# Side-chain swaps in a minibinder against a bacterial thioesterase domain-containing protein

The target is a bacterial thioesterase domain-containing protein.

Target sequence: MNTLADQFNARGADALPGHLGLVITHVSPTEVRSELGVKPTTMAPNGFLHAGSVVTLADTSCGYGCVANLPKDATGFTTIELKSNHLGTAREGTIDCVATPVHLGRTTQVWDATVTHRETGKTIALFRCTQMVLYPKA

Starting binder sequence: GITVKDIKDAMKDYVKEVEKRGEGTEDPRYKEESEKALKTLEEGAEAEAKTKDPKDKKKIAEKIMKLLLEILRSPVFNDELLARLIRLQ

Modelled complex:
């Protein structure tokens, strides 16, 4: 079996992440790294990177980190809150995301993500989300 | 390393659990896709146990890898399965 990154990329291939060209490049217990190209399909009509594309990159990376850290008896998760502070943008190149856990609980997880423009090093966004961990009904 | 038997056992446990609960089987394709996946994994595990030729072992591994990628892309199976497969690694 190939790397965890390959597995997550297969998971998203026919969904929004795959549609936008989001690529997971690294997965460990404490970190998910990913990237997204700045291109017409990820841009807003004004020719700058769409804020929704940035959120998709960060949210997807945090969600995969959550799945990688699900408790044994959990069946999945749902995101109950997310916040993104958009501090920069891009017209070309690649944005990189690093997602890291803040809290890995039985019933909730909290993840941070930082999105950076590869070519300039500028911060594109600071992101945090809370996931509710789902369990079977008794 | 991870064997085809390990993957088969993880898939089998997942299927047993979701069918027992009646939750996670809602997609109308679930029955066909789960049965096909288990059949391929069972055949692969049996072949892996009997096979000593490196070329034939490689063919088995390639077939199982293709199946796993199809499973992971499919909306039929929920994140519980992915979590179980991750724990094997």
């Amino acid at each position: 079996m190939n790397t965890l990154a390959d597995q997550f990329n297969a998971r998203g291939a026919d969904a929004l992440p795959g549609h936008l060209g989001l690529v997971i490049t690294h997965v460990s217990p404490t970190e998910v790294r990913s990237e997204l190209g700045v291109k017409p399909t990820t841009m807003a009509p004004n020719g700058f990177l769409h804020a929704g594309s940035v959120v998709t990159l960060a949210d997807t990376s945090c969600g995969y980190g959550c799945v990688a850290n699900l408790p044994k008896d959990a069946t999945g998760f749902t995101t109950i809150e997310l916040k993104s502070n958009h501090l920069g943008t891009a017209r070309e190149g690649t944005i990189d995301c690093v997602a890291t856990p803040v809290h890995l609980g039985r019933t909730t997880q909290v993840w941070d993500a930082t999105v950076t423009h590869r070519e300039t090093g500028k911060t594109i966004a600071l992101f945090r989300c809370t996931q509710m961990v789902l369990y079977p009904k008794a | 390393g991870i064997t085809v038997k390990d993957i088969k056992d993880a898939m089998k446990d997942y299927v047993k659990e979701v069918e027992k609960r009646g939750e996670g089987t809602e997609d109308p394709r679930y029955k066909e896709e789960s049965e096909k996946a288990l059949k391929t994994l069972e055949e692969g595990a049996e072949a892996e146990a009997k096979t000593k030729d490196p070329k034939d072992k490689k063919k088995i591994a390639e077939k199982i890898m293709k199946l796993l990628l199809e499973i992971l892309r499919s909306p039929v199976f929920n994140d519980e399965l992915l979590a179980r497969l991750i724990r094997l690694q």

Every structure and binding outcome here is a computed prediction, and none is a laboratory measurement.

## Glutamate 80 to serine

In binder helix 4, Glu80 rests on the target's Thr75, and their backbones share a hydrogen bond. What happens with serine in its place?

Predicted affinity falls sharply, and the starting design stays. The variant has no reliable bound structure; the longer side chain may help steady the backbone pairing in this design.

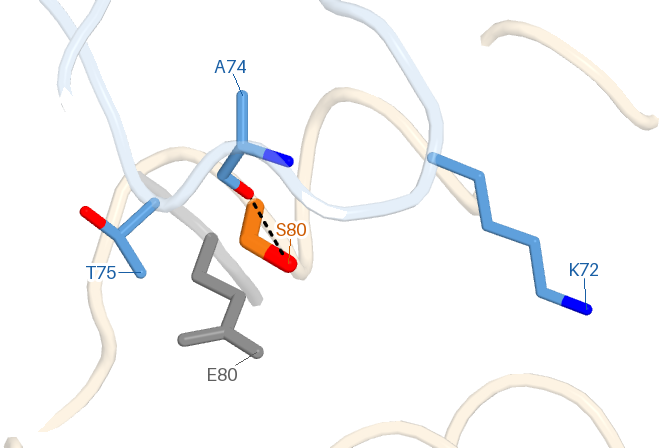
Glutamate 80 to serine, with the old side chain in gray, the new one in orange, and target Lys72, Ala74 and Thr75 in blue. The close-ups each come from a single predicted structure, whose polar contacts are dashed; only those that persist from model to model count as bonds in the text.

## Methionine 65 to asparagine

Met65, in binder helix 3, lies against the target's Met1. How does a shorter, polar asparagine fare?

Predicted affinity rises, making this the best design so far. The backbone of Asn65 hydrogen-bonds to target Asn2, which binder Leu69 now also touches. This closer fit to the target's amino terminus may outweigh losses elsewhere, including the hydrogen bond from binder Gln89 to target Gln7.

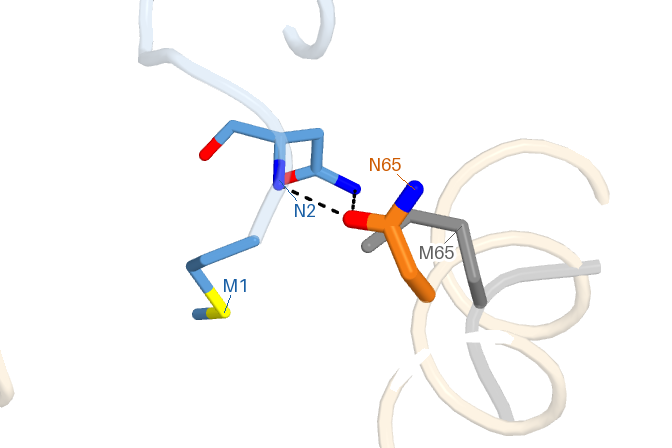
Methionine 65 to asparagine, beside target Met1 and Asn2.

## Leucine 72 to lysine

The binder's Leu72, in helix 3, contacts target Gln7 and hydrogen-bonds through its backbone to target Arg11. What does lysine do here?

The calculation strongly disfavors it, so leucine stays. No dependable binding arrangement emerges, possibly because the swap puts a positive charge near that of Arg11.

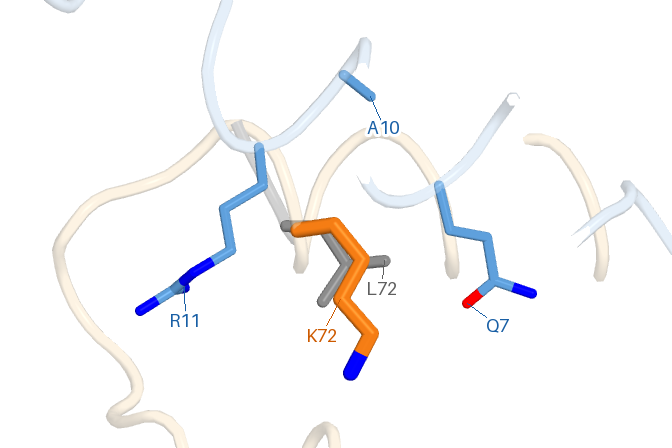
Leucine 72 to lysine, with target Gln7, Ala10 and Arg11.

## Leucine 69 to isoleucine

Leu69, in binder helix 3, touches target Asn2, Gln7 and Ala10. Does its isomer isoleucine behave differently?

The swap is predicted to be damaging and is dropped. Ile69 keeps only Ala10, and binder Asn65 loses its bond to Asn2. Branching next to the backbone probably limits how far the side chain spreads over the target.

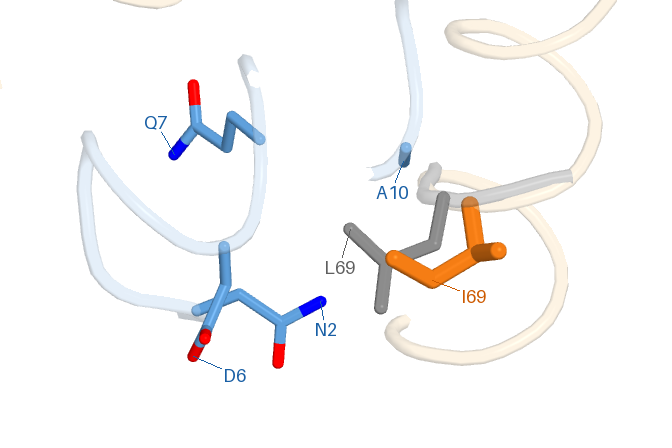
Leucine 69 to isoleucine, facing target Asn2, Asp6, Gln7 and Ala10.

## Phenylalanine 77 to leucine

Phe77, in the loop between binder helices 3 and 4, hydrogen-bonds to target Arg11 through its backbone. What follows when leucine replaces it?

Predicted affinity falls steeply, and phenylalanine is kept. The Arg11 bond survives, but binder Glu80 loses its backbone bond to target Thr75, and binder Arg73 fits less closely against target Asp14. The ring may brace the binder's own shape and so position other contacts.

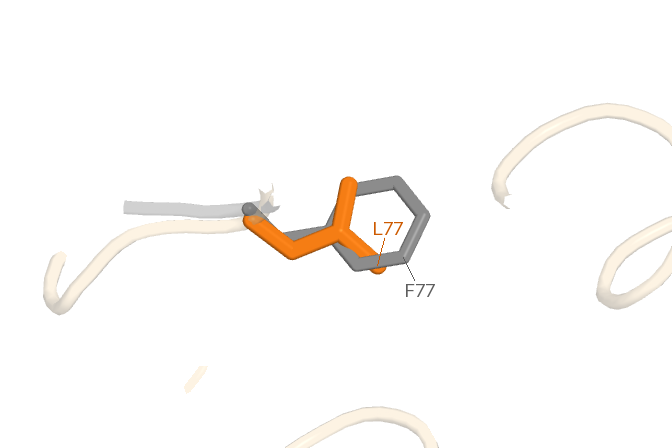
Phenylalanine 77 to leucine, with no target residue near enough to draw.

## Arginine 21 to serine

From binder helix 1, Arg21 reaches the target's Pro136. What is the effect of shortening it to serine?

This variant is disfavored by the calculation and set aside. Ser21 makes no consistent contact with the target, presumably because it is too short to reach the proline ring.

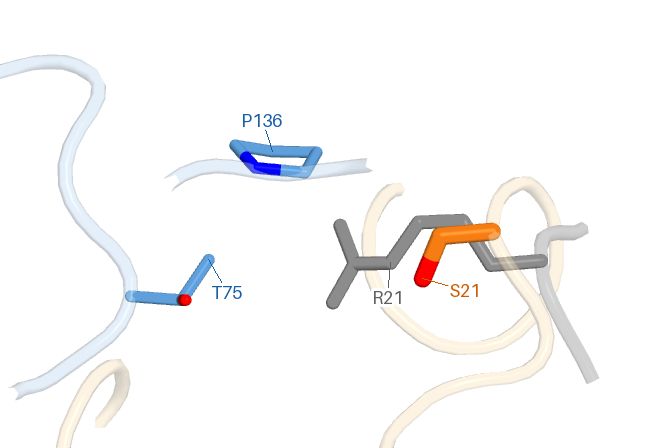
Arginine 21 to serine, with target Thr75 and Pro136.

## Leucine 69 to valine

Binder Leu69 still spans target Asn2, Gln7 and Ala10. How does the smaller valine compare?

It is predicted to be very damaging, so leucine remains. The binder can no longer be placed with confidence. Valine branches early like isoleucine and has one less carbon, which suggests that reach matters here.

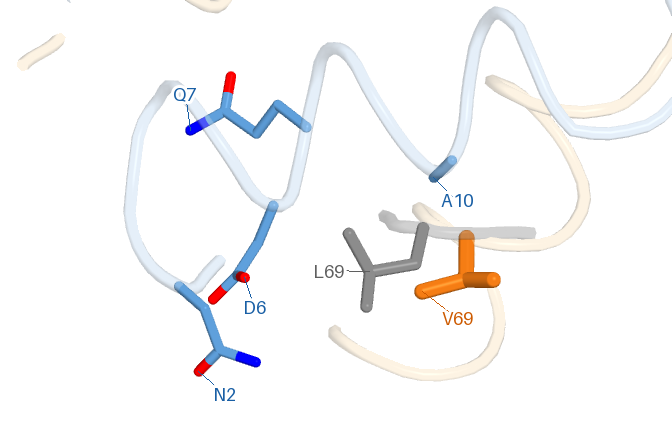
Leucine 69 to valine, near target Asn2, Asp6, Gln7 and Ala10.

## Arginine 87 to leucine

Arg87, in binder helix 4, hydrogen-bonds to the backbone of target Pro71 and lies along target Lys72. What if it becomes leucine?

A large fall in predicted affinity rules the swap out, and the bound structure is uncertain. Leucine's side chain cannot donate a hydrogen bond, so it probably leaves this target loop without a polar partner.

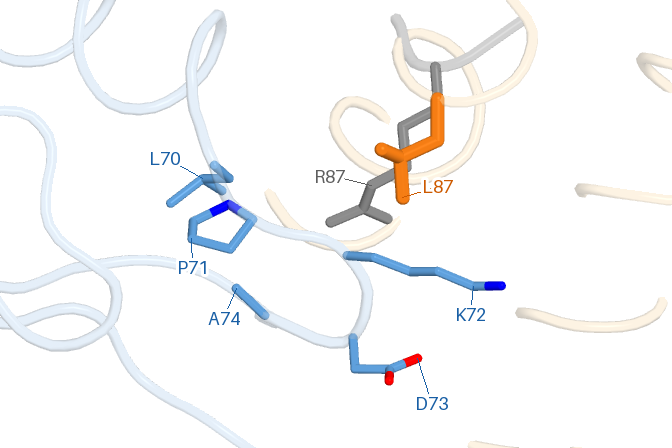
Arginine 87 to leucine, overlaid on the earlier design's pose, with target Leu70, Pro71, Lys72, Asp73 and Ala74.

## Arginine 73 to phenylalanine

In binder helix 3, Arg73 touches target Ala13 and forms a salt bridge with target Asp14. How is an aromatic ring received?

Phenylalanine is heavily disfavored by the calculation, and arginine stays. There is no trustworthy complex to inspect, but losing the charge pairing with Asp14 is a likely cause.

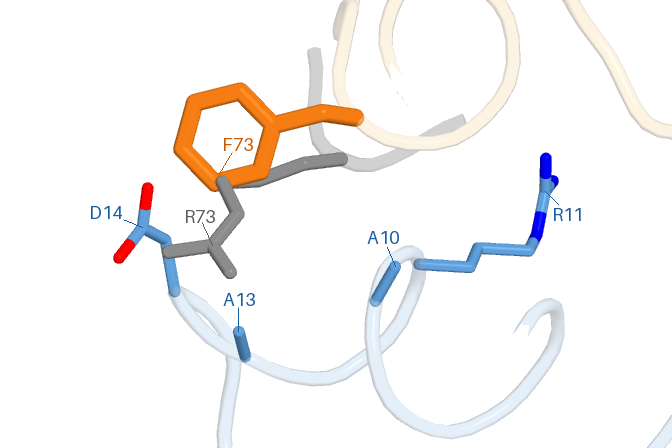
Arginine 73 to phenylalanine, with target Ala10, Arg11, Ala13 and Asp14.

## Asparagine 65 to leucine

The backbone of binder Asn65 bonds to target Asn2. What comes of a swap to leucine, similar in size but nonpolar?

Predicted affinity falls a long way, so asparagine is retained. The variant finds no convincing placement. Asparagine outdoes both leucine and methionine, hinting that polarity suits this spot, though a backbone bond alone does not explain that preference.

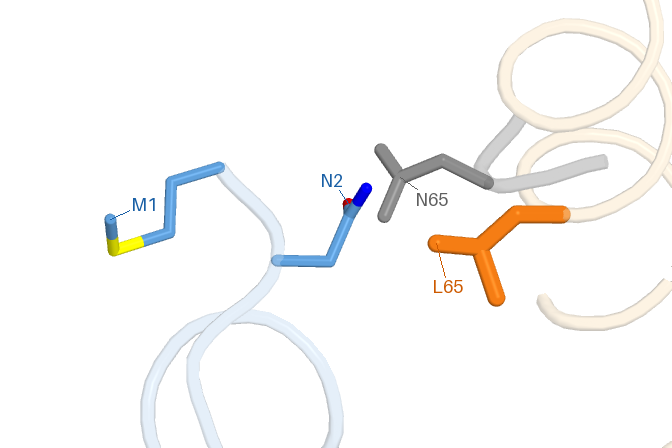
Asparagine 65 to leucine, beside target Met1 and Asn2.

## Alanine 61 to methionine

Ala61, in binder helix 3, has no lasting contact with the target. Does a longer methionine change anything?

The swap is predicted to be advantageous and joins Asn65 in the best design so far. Met61 only grazes target Met1. A little nonpolar contact may help, but so light a touch does not fully explain the gain.

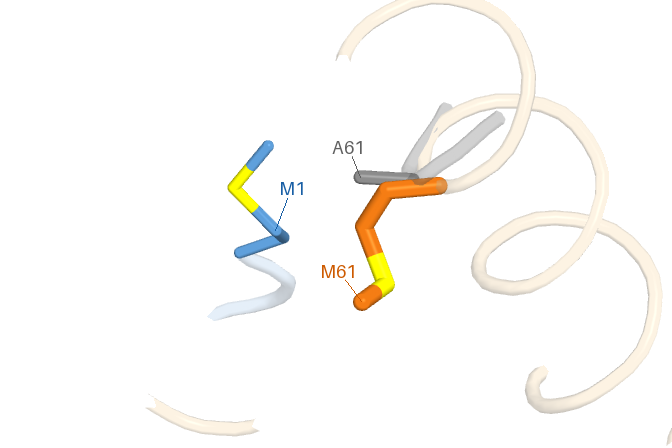
Alanine 61 to methionine, with target Met1.

## Glutamate 80 to serine, alongside Met61 and Asn65

Binder Glu80 still rests on target Thr75 and pairs with its backbone. What does serine do in this background?

Predicted affinity is essentially unchanged: the swap is tolerated but not carried forward. Ser80 touches Thr75 without the backbone bond, while binder Glu23 and Arg87 gain hydrogen bonds to the backbones of target Lys137 and Leu70, respectively. These may compensate, and the contrast with the earlier serine variant suggests that a swap's cost depends on the surrounding design.

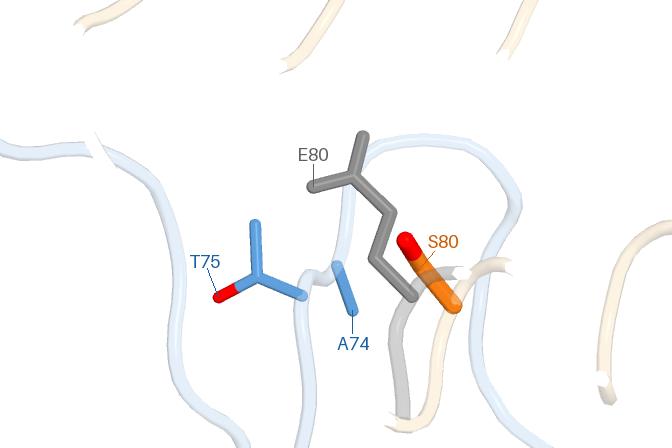
Glutamate 80 to serine, next to target Ala74 and Thr75.

## Glutamine 89 to isoleucine

Gln89, at the binder's carboxyl end, brushes target Asn2, Leu4 and Gln7. How does isoleucine perform there?

The calculation strongly disfavors this variant and gives it no well-defined binding mode. Glutamine stays. Its amide may suit the polar neighbors, although such faint contacts hardly account for the size of the loss.

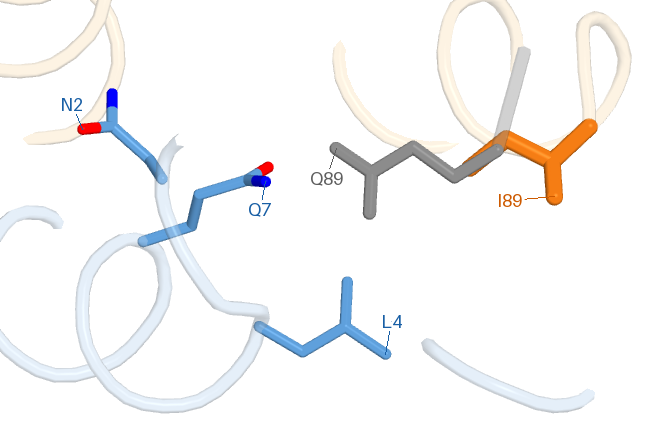
Glutamine 89 to isoleucine, overlaid on the earlier design's pose, with target Asn2, Leu4 and Gln7.

## Serine 74 to threonine

Ser74, in the binder loop after helix 3, offers its backbone for a hydrogen bond with target Arg11. What does threonine's extra methyl group do?

It is predicted to be severely damaging, and serine is kept. Thr74 loses the bond and only skims Arg11, while binder Arg73 sits less snugly on target Asp14. The added branch may distort the loop.

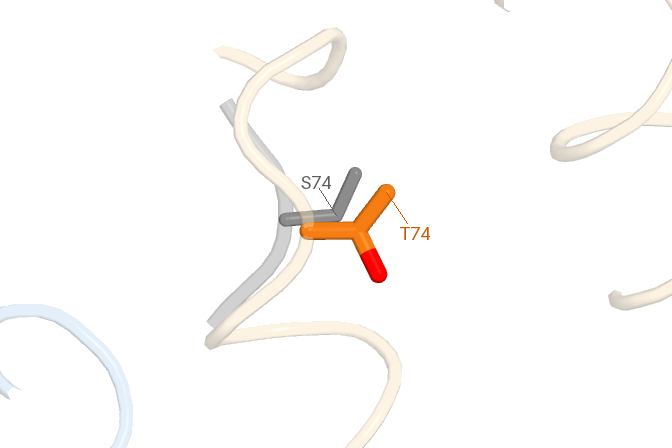
Serine 74 to threonine, with no target residue close enough to show.

## Leucine 72 to phenylalanine

Binder Leu72 leans on target Gln7, with its backbone bonded to target Arg11. What happens with the larger phenylalanine?

The calculation favors it, and the variant becomes the best design so far. Phe72 keeps both interactions and also lies against Arg11, perhaps because a flat ring pairs well with arginine. Binder Leu82 shifts its contacts from target Phe8 and Val67 to Arg11. Binder Arg87 bonds to the backbone of target Leu70 and leaves target Lys72.

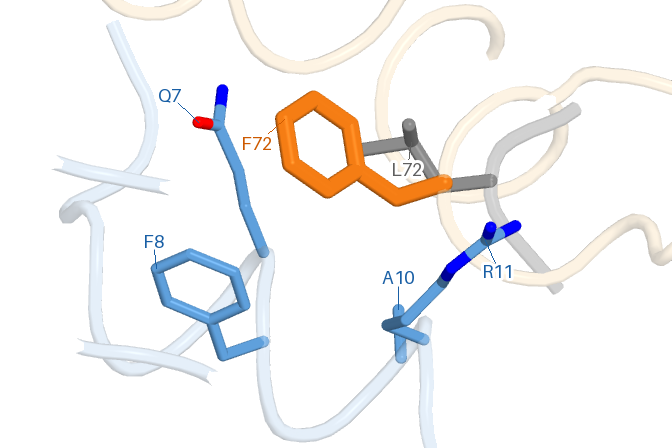
Leucine 72 to phenylalanine, among target Gln7, Phe8, Ala10 and Arg11.

## Phenylalanine 77 to aspartate

Binder Phe77 meets the positively charged target Arg11 through its backbone. How does a negatively charged aspartate fare?

Predicted affinity falls greatly, leaving phenylalanine in place. The modelled complex is unreliable. As with leucine at this position, removing the ring may deprive the loop of support.

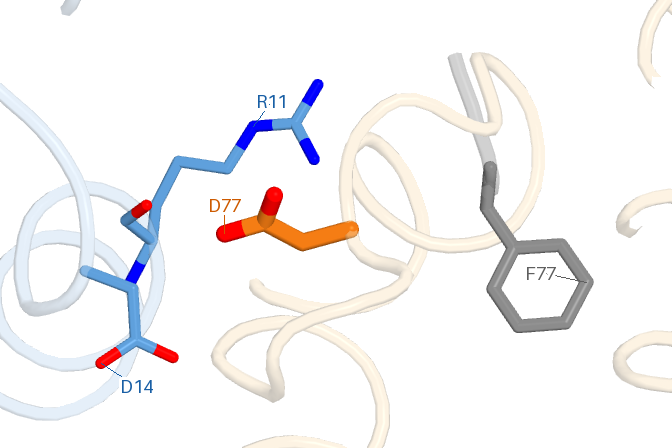
Phenylalanine 77 to aspartate, overlaid on the earlier design's pose, with target Arg11 and Asp14.

## Leucine 82 to glutamate

Leu82, in binder helix 4, now sits against target Arg11. What results from putting glutamate there?

The swap is predicted to be highly damaging and is discarded. No clear bound arrangement appears. With the target's nonpolar Phe8 and Val67 nearby, burying a charge probably costs more than a salt bridge could repay.

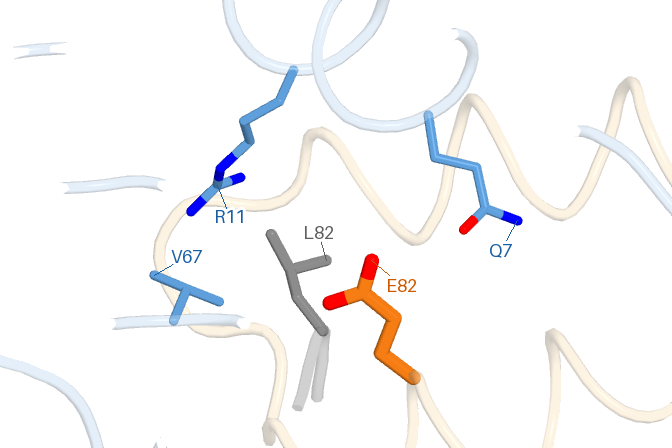
Leucine 82 to glutamate, overlaid on the earlier design's pose, with target Gln7, Arg11 and Val67.

## The resulting design and what the target wants

The best design overall combines alanine 61 to methionine, methionine 65 to asparagine and leucine 72 to phenylalanine. Its predicted affinity is far above that of the start, and its interface is modelled with confidence.

Final binder sequence: GITVKDIKDAMKDYVKEVEKRGEGTEDPRYKEESEKALKTLEEGAEAEAKTKDPKDKKKIMEKINKLLLEIFRSPVFNDELLARLIRLQ

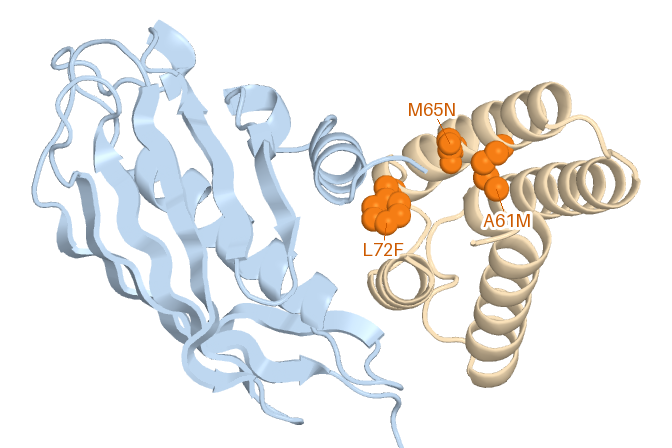
The whole final complex, with the target in pale blue, the binder in pale orange, and side chains that differ from the start as orange spheres.

The predictions favor a binder that surrounds target Arg11. The backbones of binder Phe72, Ser74 and Phe77 hydrogen-bond to it, Asp79 supplies a salt bridge, and Phe72 and Leu82 lie against it. Among the side chains compared, the preferences are aromatic rings at 72 and 77, a small serine at 74 and a nonpolar leucine at 82.

Along binder helix 3, the calculation favors a long methionine at 61, a polar asparagine at 65, leucine's reach at 69, and arginine at 73 to pair with target Asp14. Elsewhere it favors binder Arg87 for the target backbone around Leu70, binder Arg21 for target Pro136, and binder Gln89 for target Gln7. Binder Ile86 covers target Leu4, Phe8 and Ala68, though neither it nor Asp79 is varied.

The predictions argue against lysine at binder position 72, acidic residues at 77 or 82, and branching next to the backbone at 69 or 74. They also disfavor nonpolar replacements at 65, 73, 87 and 89. Glutamate is the safer choice at 80, opposite target Thr75, since serine is predicted to be tolerated in one background and very damaging in another.